The target is archaeal translation initiation factor 1A.

Target sequence: MKIRIPKEGEILGEVIGMMGGSRVQVKCSDGKERLCRIPGNIRRFIWVREGDVVVVEPWEIDGDRKGDVKWRYTKVQADWLRRKGYYKD

Starting minibinder sequence: SNVGALLERLEALINELAAMVKNGEKDDALIDSVFDQIKNVMFKLDDRMEGRYLSADEIDDIQTLLQKSKTVKSFVKRAQEVLAFMQQAVANQ

Predicted starting complex, target first:
């Protein structure tokens, strides 16, 4: 199983609310909650639910509060990330 | 809804999306509506089939396969494969 590791500038978080309009509230591993969007070029194929672990790229401006979802992990992948220490919730 | 009904719905939605690809559909709102319906059916199927018809690893493989799609055409092909796999898993019970 090959699991995407967050790149420089990316952070992991858990989806804590579905906000409509391809927006989700994410509790990130740095302790900040961000209102995130799923960019249009990946929106058709990245399907998120509350409780999912996602990759977030904070915005350049207002990045403590806003970001883009870049990837979503399956349950198996999220469990692996926790076991390996890549993700603390 | 039972798994059989969900699979029939999934097949109909995939066929609709396939027709859109064949016909060169350009209305993103129409295409997105079909994707949203497929997503909702797939969430229900994943929830109902895990542990009964499919293992957690098989659900993981399905989700990963679909998520890696880059075009609607490639998604349709992958979704057809997923549908066949799920239908076979139910038939094997």
């Amino acid at each position: 199983m090959k699991i995407r590791i967050p790149k420089e500038g990316e952070i992991l978080g858990e989806v804590i609310g579905m906000m409509g309009g391809s927006r989700v509230q994410v509790k990130c591993s740095d302790g900040k909650e961000r209102l995130c969007r799923i960019p249009g070029n990946i929106r058709r194929f990245i399907w998120v639910r509350e409780g999912d672990v996602v990759v977030v790229e904070p915005w350049e401006i207002d990045g403590d509060r806003k970001g883009d979802v870049k990837w979503r992990y399956t349950k198996v992948q999220a469990d692996w990330l926790r076991r390996k220490g890549y993700y603390k919730d | 809804s039972n798994v059989g009904a969900l699979l029939e719905r999934l097949e109909a939605l995939i066929n609709e999306l396939a027709a859109m690809v064949k016909n060169g559909e350009k209305d993103d709102a129409l295409i997105d509506s079909v994707f949203d319906q497929i997503k909702n059916v797939m969430f229900k199927l994943d929830d109902r089939m895990e542990g009964r018809y499919l293992s957690a690893d098989e659900i993981d493989d399905i989700q990963t396969l679909l998520q890696k799609s880059k075009t609607v055409k490639s998604f349709v092909k992958r979704a057809q494969e997923v549908l066949a796999f799920m239908q076979q898993a139910v038939a094997n019970q």

All structures and binding effects here are computed predictions, not measurements.

The starting binder is our template, and the first mutant changes its aspartate 60 to threonine, serine 69 to phenylalanine and threonine 71 to isoleucine. Asp60 hydrogen-bonds to target Thr74 and rests against Val76, Ser69 lies against target Phe45, and Thr71 grazes that residue. With these edits, predicted binding ends up far worse. No reliable binding arrangement emerges, so contacts cannot tell us which edit is responsible.

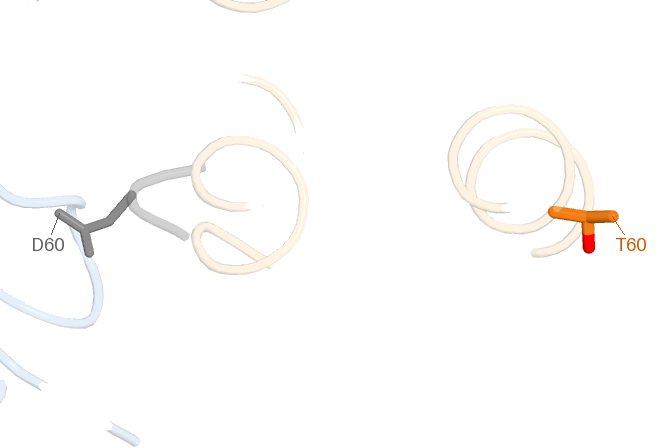
Aspartate 60 to threonine, with the old binder overlaid on the new pose; old side chains are gray, new ones orange and target residues, where drawn, blue. Dashes in these pictures mark polar contacts in a single prediction; the text counts only contacts that most of the models share.

Next come aspartate 47 to glutamate, aspartate 60 to glutamate and serine 69 to valine. Asp47 forms a salt bridge with target Arg49, while the other two meet target Thr74, Val76 and Phe45. The computed verdict is strongly destabilizing for binding. The binder's placement becomes uncertain. Keeping both negative charges is evidently not enough, though the loop edit could equally be the cause.

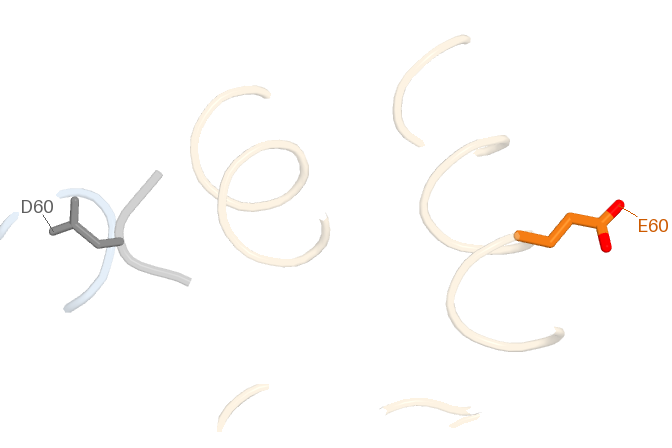
Aspartate 60 to glutamate, with the old binder overlaid on the new pose.

Now take glutamate 16 to arginine in helix 1 and alanine 56 to glutamate in helix 3. Neither original residue keeps steady contact with the target. Modelled in the complex, this mutant is a stronger binder, and it becomes the template. Glu56 reaches target Val76, while Arg16 has no lasting partner. The longer side chain at 56 plausibly extends the interface, although the two edits are not tested separately.

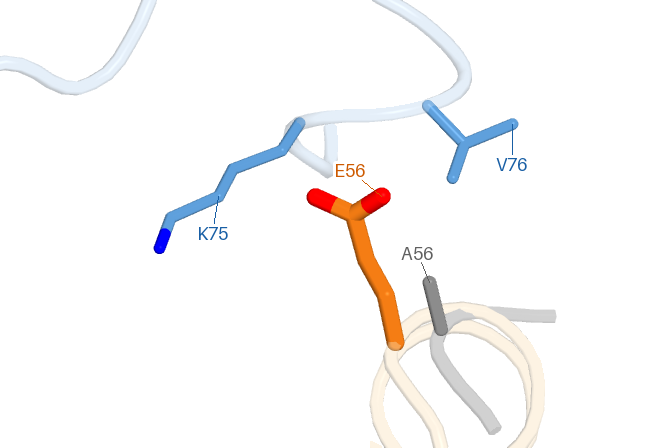
Alanine 56 to glutamate, with target Lys75 and Val76.

Lysine 39 to glycine removes a helix 2 side chain that lies against target Trp47. With this edit, the binder is predicted to bind much worse. Gly39 hardly reaches the ring, and binder Gln67 loses a hydrogen bond to target Arg72, though binder Gln63 gains contact with target Thr74. Lysine's hydrocarbon stem probably helps cover the tryptophan, and glycine may also loosen the helix.

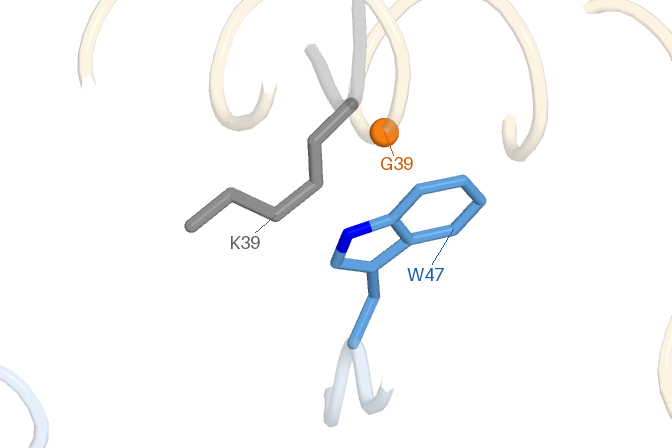
Lysine 39 to glycine, with target Trp47.

Consider aspartate 28 to glutamine, phenylalanine 35 to glutamine and serine 69 to leucine. Asp28 pairs with target Arg44, Phe35 covers target Arg44 and Phe45, and Ser69 also touches Phe45. The predicted effect on binding is severely destabilizing. No dependable pose is found. Removing both a charge and a ring around one arginine could explain this, but the edits cannot be disentangled.

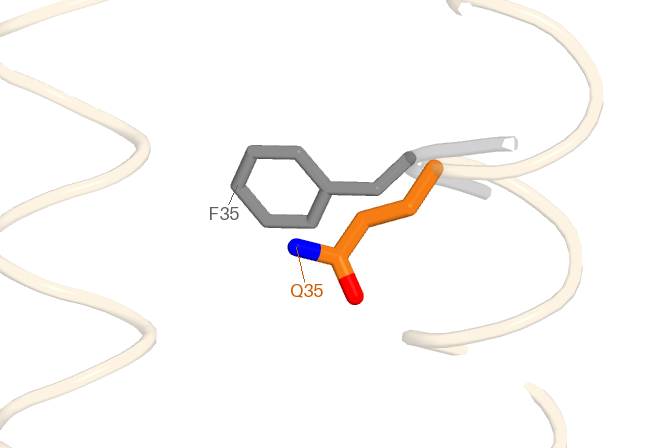
Phenylalanine 35 to glutamine, with the old binder overlaid on the new pose.

Valine 72 to methionine alters a helix 4 residue that only brushes target Arg44 and Phe45. The modelled mutant seems no different as a binder, so the template stays. Methionine makes the same glancing contacts, suggesting that its extra length goes unused.

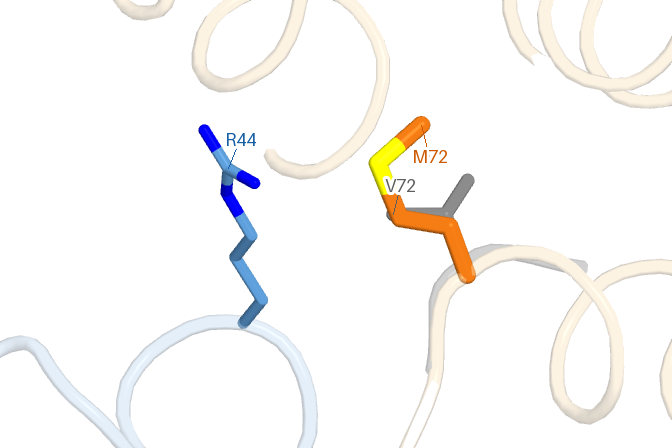
Valine 72 to methionine, with target Arg44.

The next mutant combines aspartate 57 to tyrosine and lysine 68 to glutamate in helix 3 with arginine 78 to asparagine in helix 4. Asp57 skims target Val76, and the others have no steady target partner. Here predicted binding ends up better, and all three edits enter the template. Tyr57 settles against Val76, Glu68 lightly touches target Trp71, and Asn78 remains unengaged. An aromatic ring should suit a nonpolar valine better than a carboxylate does, but the gain belongs to the set.

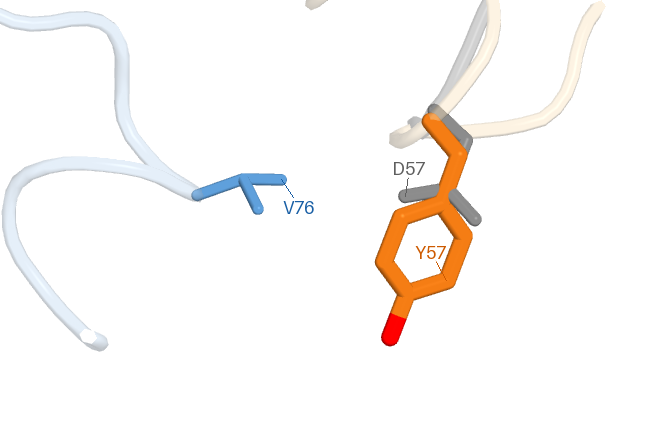
Aspartate 57 to tyrosine, with target Val76.

Phenylalanine 35 to glutamate changes only the helix 2 residue covering target Arg44 and Phe45. The computed verdict is a large loss of binding. The binder can no longer be placed with confidence. Although glutamate might pair with arginine, this site appears to need a broad nonpolar face against the arginine and its aromatic neighbor.

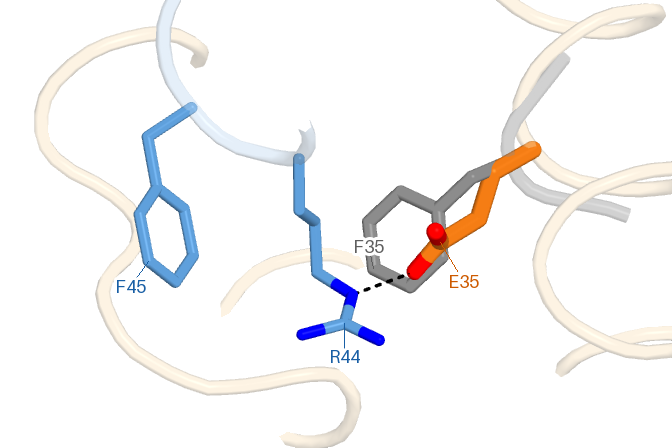
Phenylalanine 35 to glutamate, with target Arg44 and Phe45.

Leucine 65 to lysine affects a helix 3 position without stable target contact. In the modelled complex, binding seems about the same, and the edit is not kept. Lys65 finds no partner either. A salt bridge between binder Glu56 and target Lys75 disappears, which suggests that it contributes little.

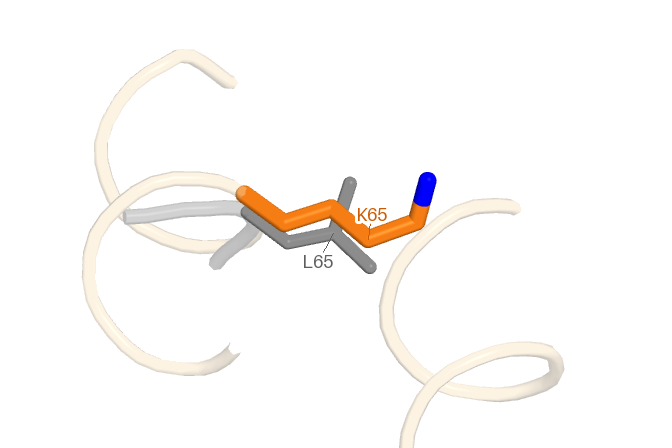
Leucine 65 to lysine in the binder.

Now change phenylalanine 35 to tyrosine, glutamine 63 to tyrosine and leucine 66 to phenylalanine. On the target, Phe35 touches Arg44 and Phe45, Gln63 hydrogen-bonds to Arg72, and Leu66 meets Trp47. As for this combination, the binder is expected to bind far worse. Tyr35 keeps only Arg44, Tyr63 moves to target Trp47 and Arg49, and Phe66 stays on Trp47.

The changes spread. Binder Asp60 loses its hydrogen bond to target Thr74 and its contact with Val76, and binder Thr64 loses its bond to target Gln77. Binder Asp46 and Asp60 gain salt bridges to target Arg49 and Arg72, respectively, and binder Glu56 meets target Lys75. The bulkier residues may shift the interface into a poorer fit that these gains cannot offset.

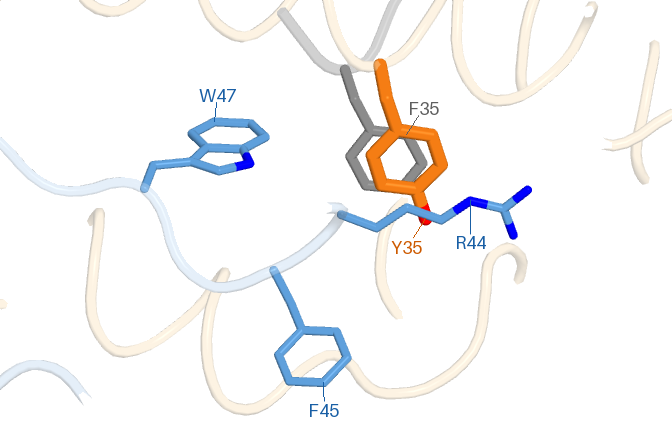
Phenylalanine 35 to tyrosine, with target Arg44, Phe45 and Trp47.

Another mutant changes aspartate 28 to glutamine, aspartate 32 to glutamine and aspartate 60 to valine. The first two form salt bridges with target Arg44, and the third hydrogen-bonds to target Thr74. Together the edits are predicted to be strongly destabilizing for binding. There is no trustworthy pose to inspect. Glutamine lacks the charge and valine the hydrogen-bonding side chain, so either site could account for the loss.

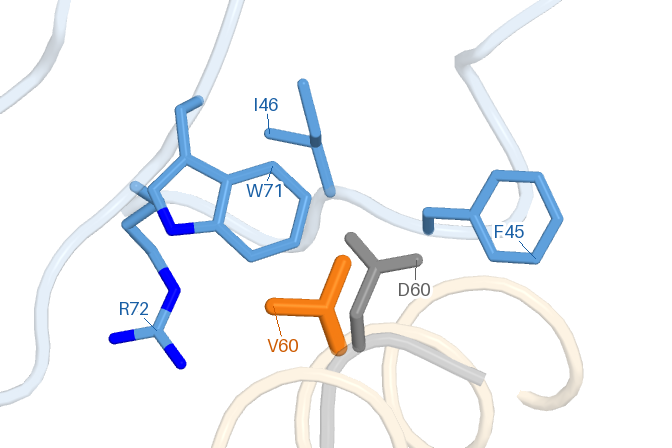
Aspartate 60 to valine, with the old binder overlaid on the new pose and target Phe45, Ile46, Trp71 and Arg72 drawn.

Phenylalanine 35 to serine and phenylalanine 43 to methionine replace two helix 2 rings, the first lying on target Arg44 and Phe45, the second on target Trp47 and Arg49. The modelled mutant looks like a much weaker binder. Met43 retains both partners, whereas Ser35 scarcely reaches Arg44. Binder Phe75 leaves Trp47 and binder Glu56 loses its salt bridge, while binder Lys39 gains a hydrogen bond to the backbone of target Arg43. Losing Phe35 is the likelier cause, given the earlier single edit there.

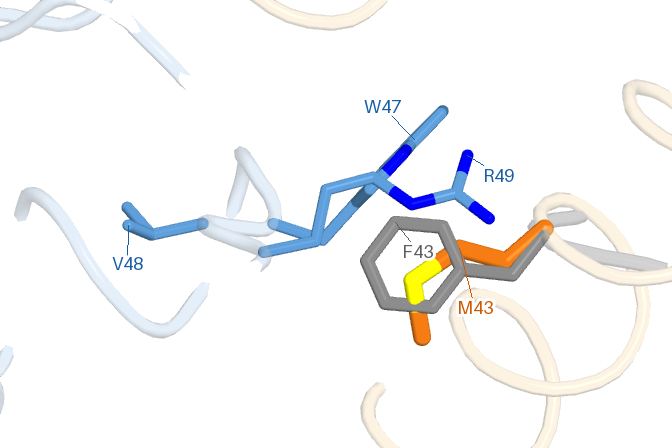
Phenylalanine 43 to methionine, with target Trp47, Val48 and Arg49.

Take tyrosine 57 to arginine with lysine 70 to arginine. Tyr57 rests on target Val76, and Lys70, in a loop, grazes target Phe45. Predicted binding ends up about as good as before, leaving the template unchanged. Arg57 brushes target Met1 and Val76, and Arg70 still only skims Phe45. Close packing by Tyr57 may therefore be dispensable.

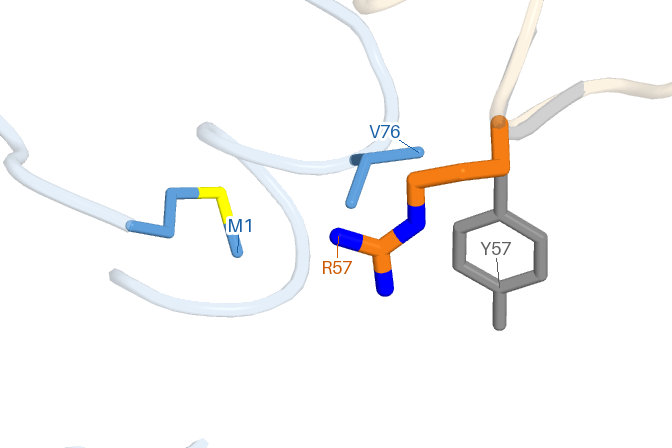
Tyrosine 57 to arginine, with target Met1 and Val76.

Aspartate 60 to serine shortens the helix 3 residue that hydrogen-bonds to target Thr74 and sits against it and Val76. The computed verdict is stabilizing for binding, and this mutant becomes the template. Ser60 preserves those contacts, while binder Glu56 loses its bridge to target Lys75, so contacts alone do not explain the gain. Perhaps a small, neutral hydroxyl is easier to bury than a carboxylate. The similar threonine appeared only alongside other edits, so it offers no clean comparison.

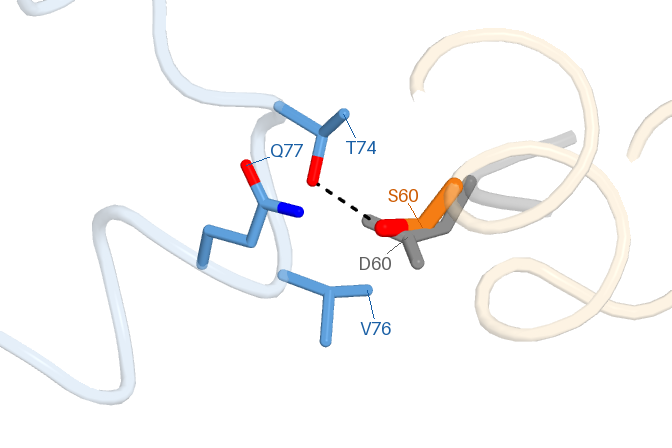
Aspartate 60 to serine, with target Thr74, Val76 and Gln77.

Next are valine 34 to isoleucine, lysine 39 to arginine and threonine 64 to isoleucine. Val34 has no steady target contact, Lys39 lies on target Trp47, and Thr64 hydrogen-bonds to target Gln77. Modelled with the target, the mutant seems to bind about equally well and is not carried forward. Ile34 stays uninvolved, Arg39 keeps Trp47, and binder Ile38 joins it there. Ile64 lies against target Thr74 and Gln77, so added packing may balance the lost hydrogen bond.

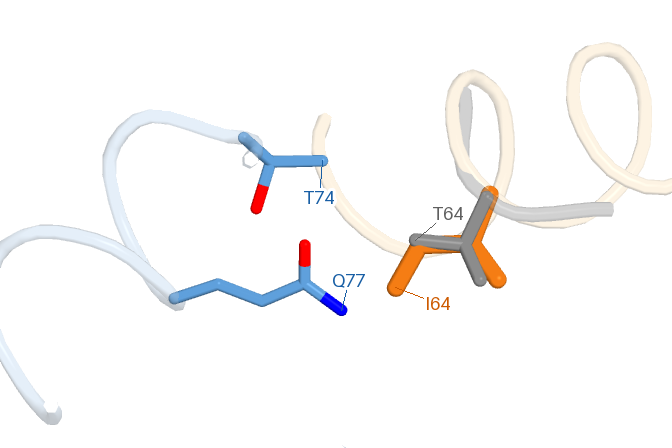
Threonine 64 to isoleucine, with target Thr74 and Gln77.

Consider phenylalanine 43 to tyrosine with aspartate 47 to glutamine. Phe43 contacts target Trp47 and Arg49, and Asp47 forms a salt bridge to that arginine. With this pair, the binder is predicted to bind much as before, and the template stands. Tyr43 keeps only Arg49, and Gln47 has no persistent target contact, so this salt bridge appears inessential.

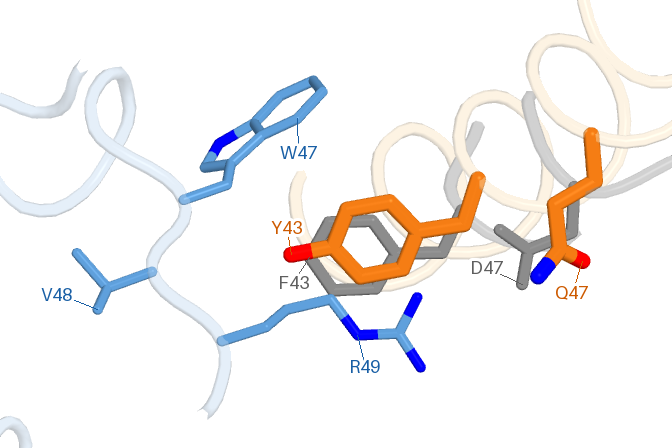
Phenylalanine 43 to tyrosine and aspartate 47 to glutamine, with target Trp47, Val48 and Arg49.

The best design is thus the template carrying Arg16, Glu56, Tyr57, Ser60, Glu68 and Asn78. It is predicted to bind far better than the start, with a confidently modelled interface.

Final sequence: SNVGALLERLEALINRLAAMVKNGEKDDALIDSVFDQIKNVMFKLDDRMEGRYLSEYEISDIQTLLQESKTVKSFVKNAQEVLAFMQQAVANQ

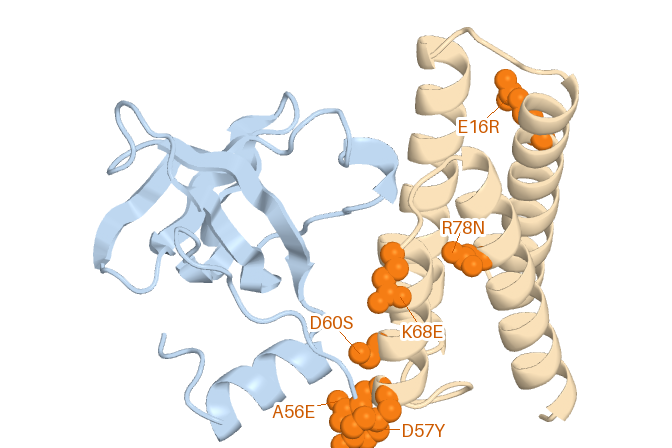
The final complex, with the target pale blue, the binder pale orange and side chains that differ from the start as orange spheres.

The predictions favor a binder that covers the target's Arg44, Phe45 and Trp47 with nonpolar surface. The clearest evidence is for phenylalanine at binder position 35 and a long side chain, lysine or apparently arginine, at 39. Binder Ile31, Met42, Phe43, Leu66 and Phe75 complete this cover, while Asp28 and Asp32 complement the charge of target Arg44.

Along helix 3, the favored design has a small hydroxyl side chain at 60 for target Thr74, glutamines at 63 and 67 for target Arg72, and side chains at 56 and 57 long enough to reach target Val76. Binder positions 43, 47, 57, 64, 65 and 72 show some latitude.

The predictions argue against glycine at 39 and against replacing Phe35. Enlarging binder Ser69, neutralizing Asp28 and Asp32, or adding rings at 63 and 66 also looks risky, although that evidence comes only from combined edits.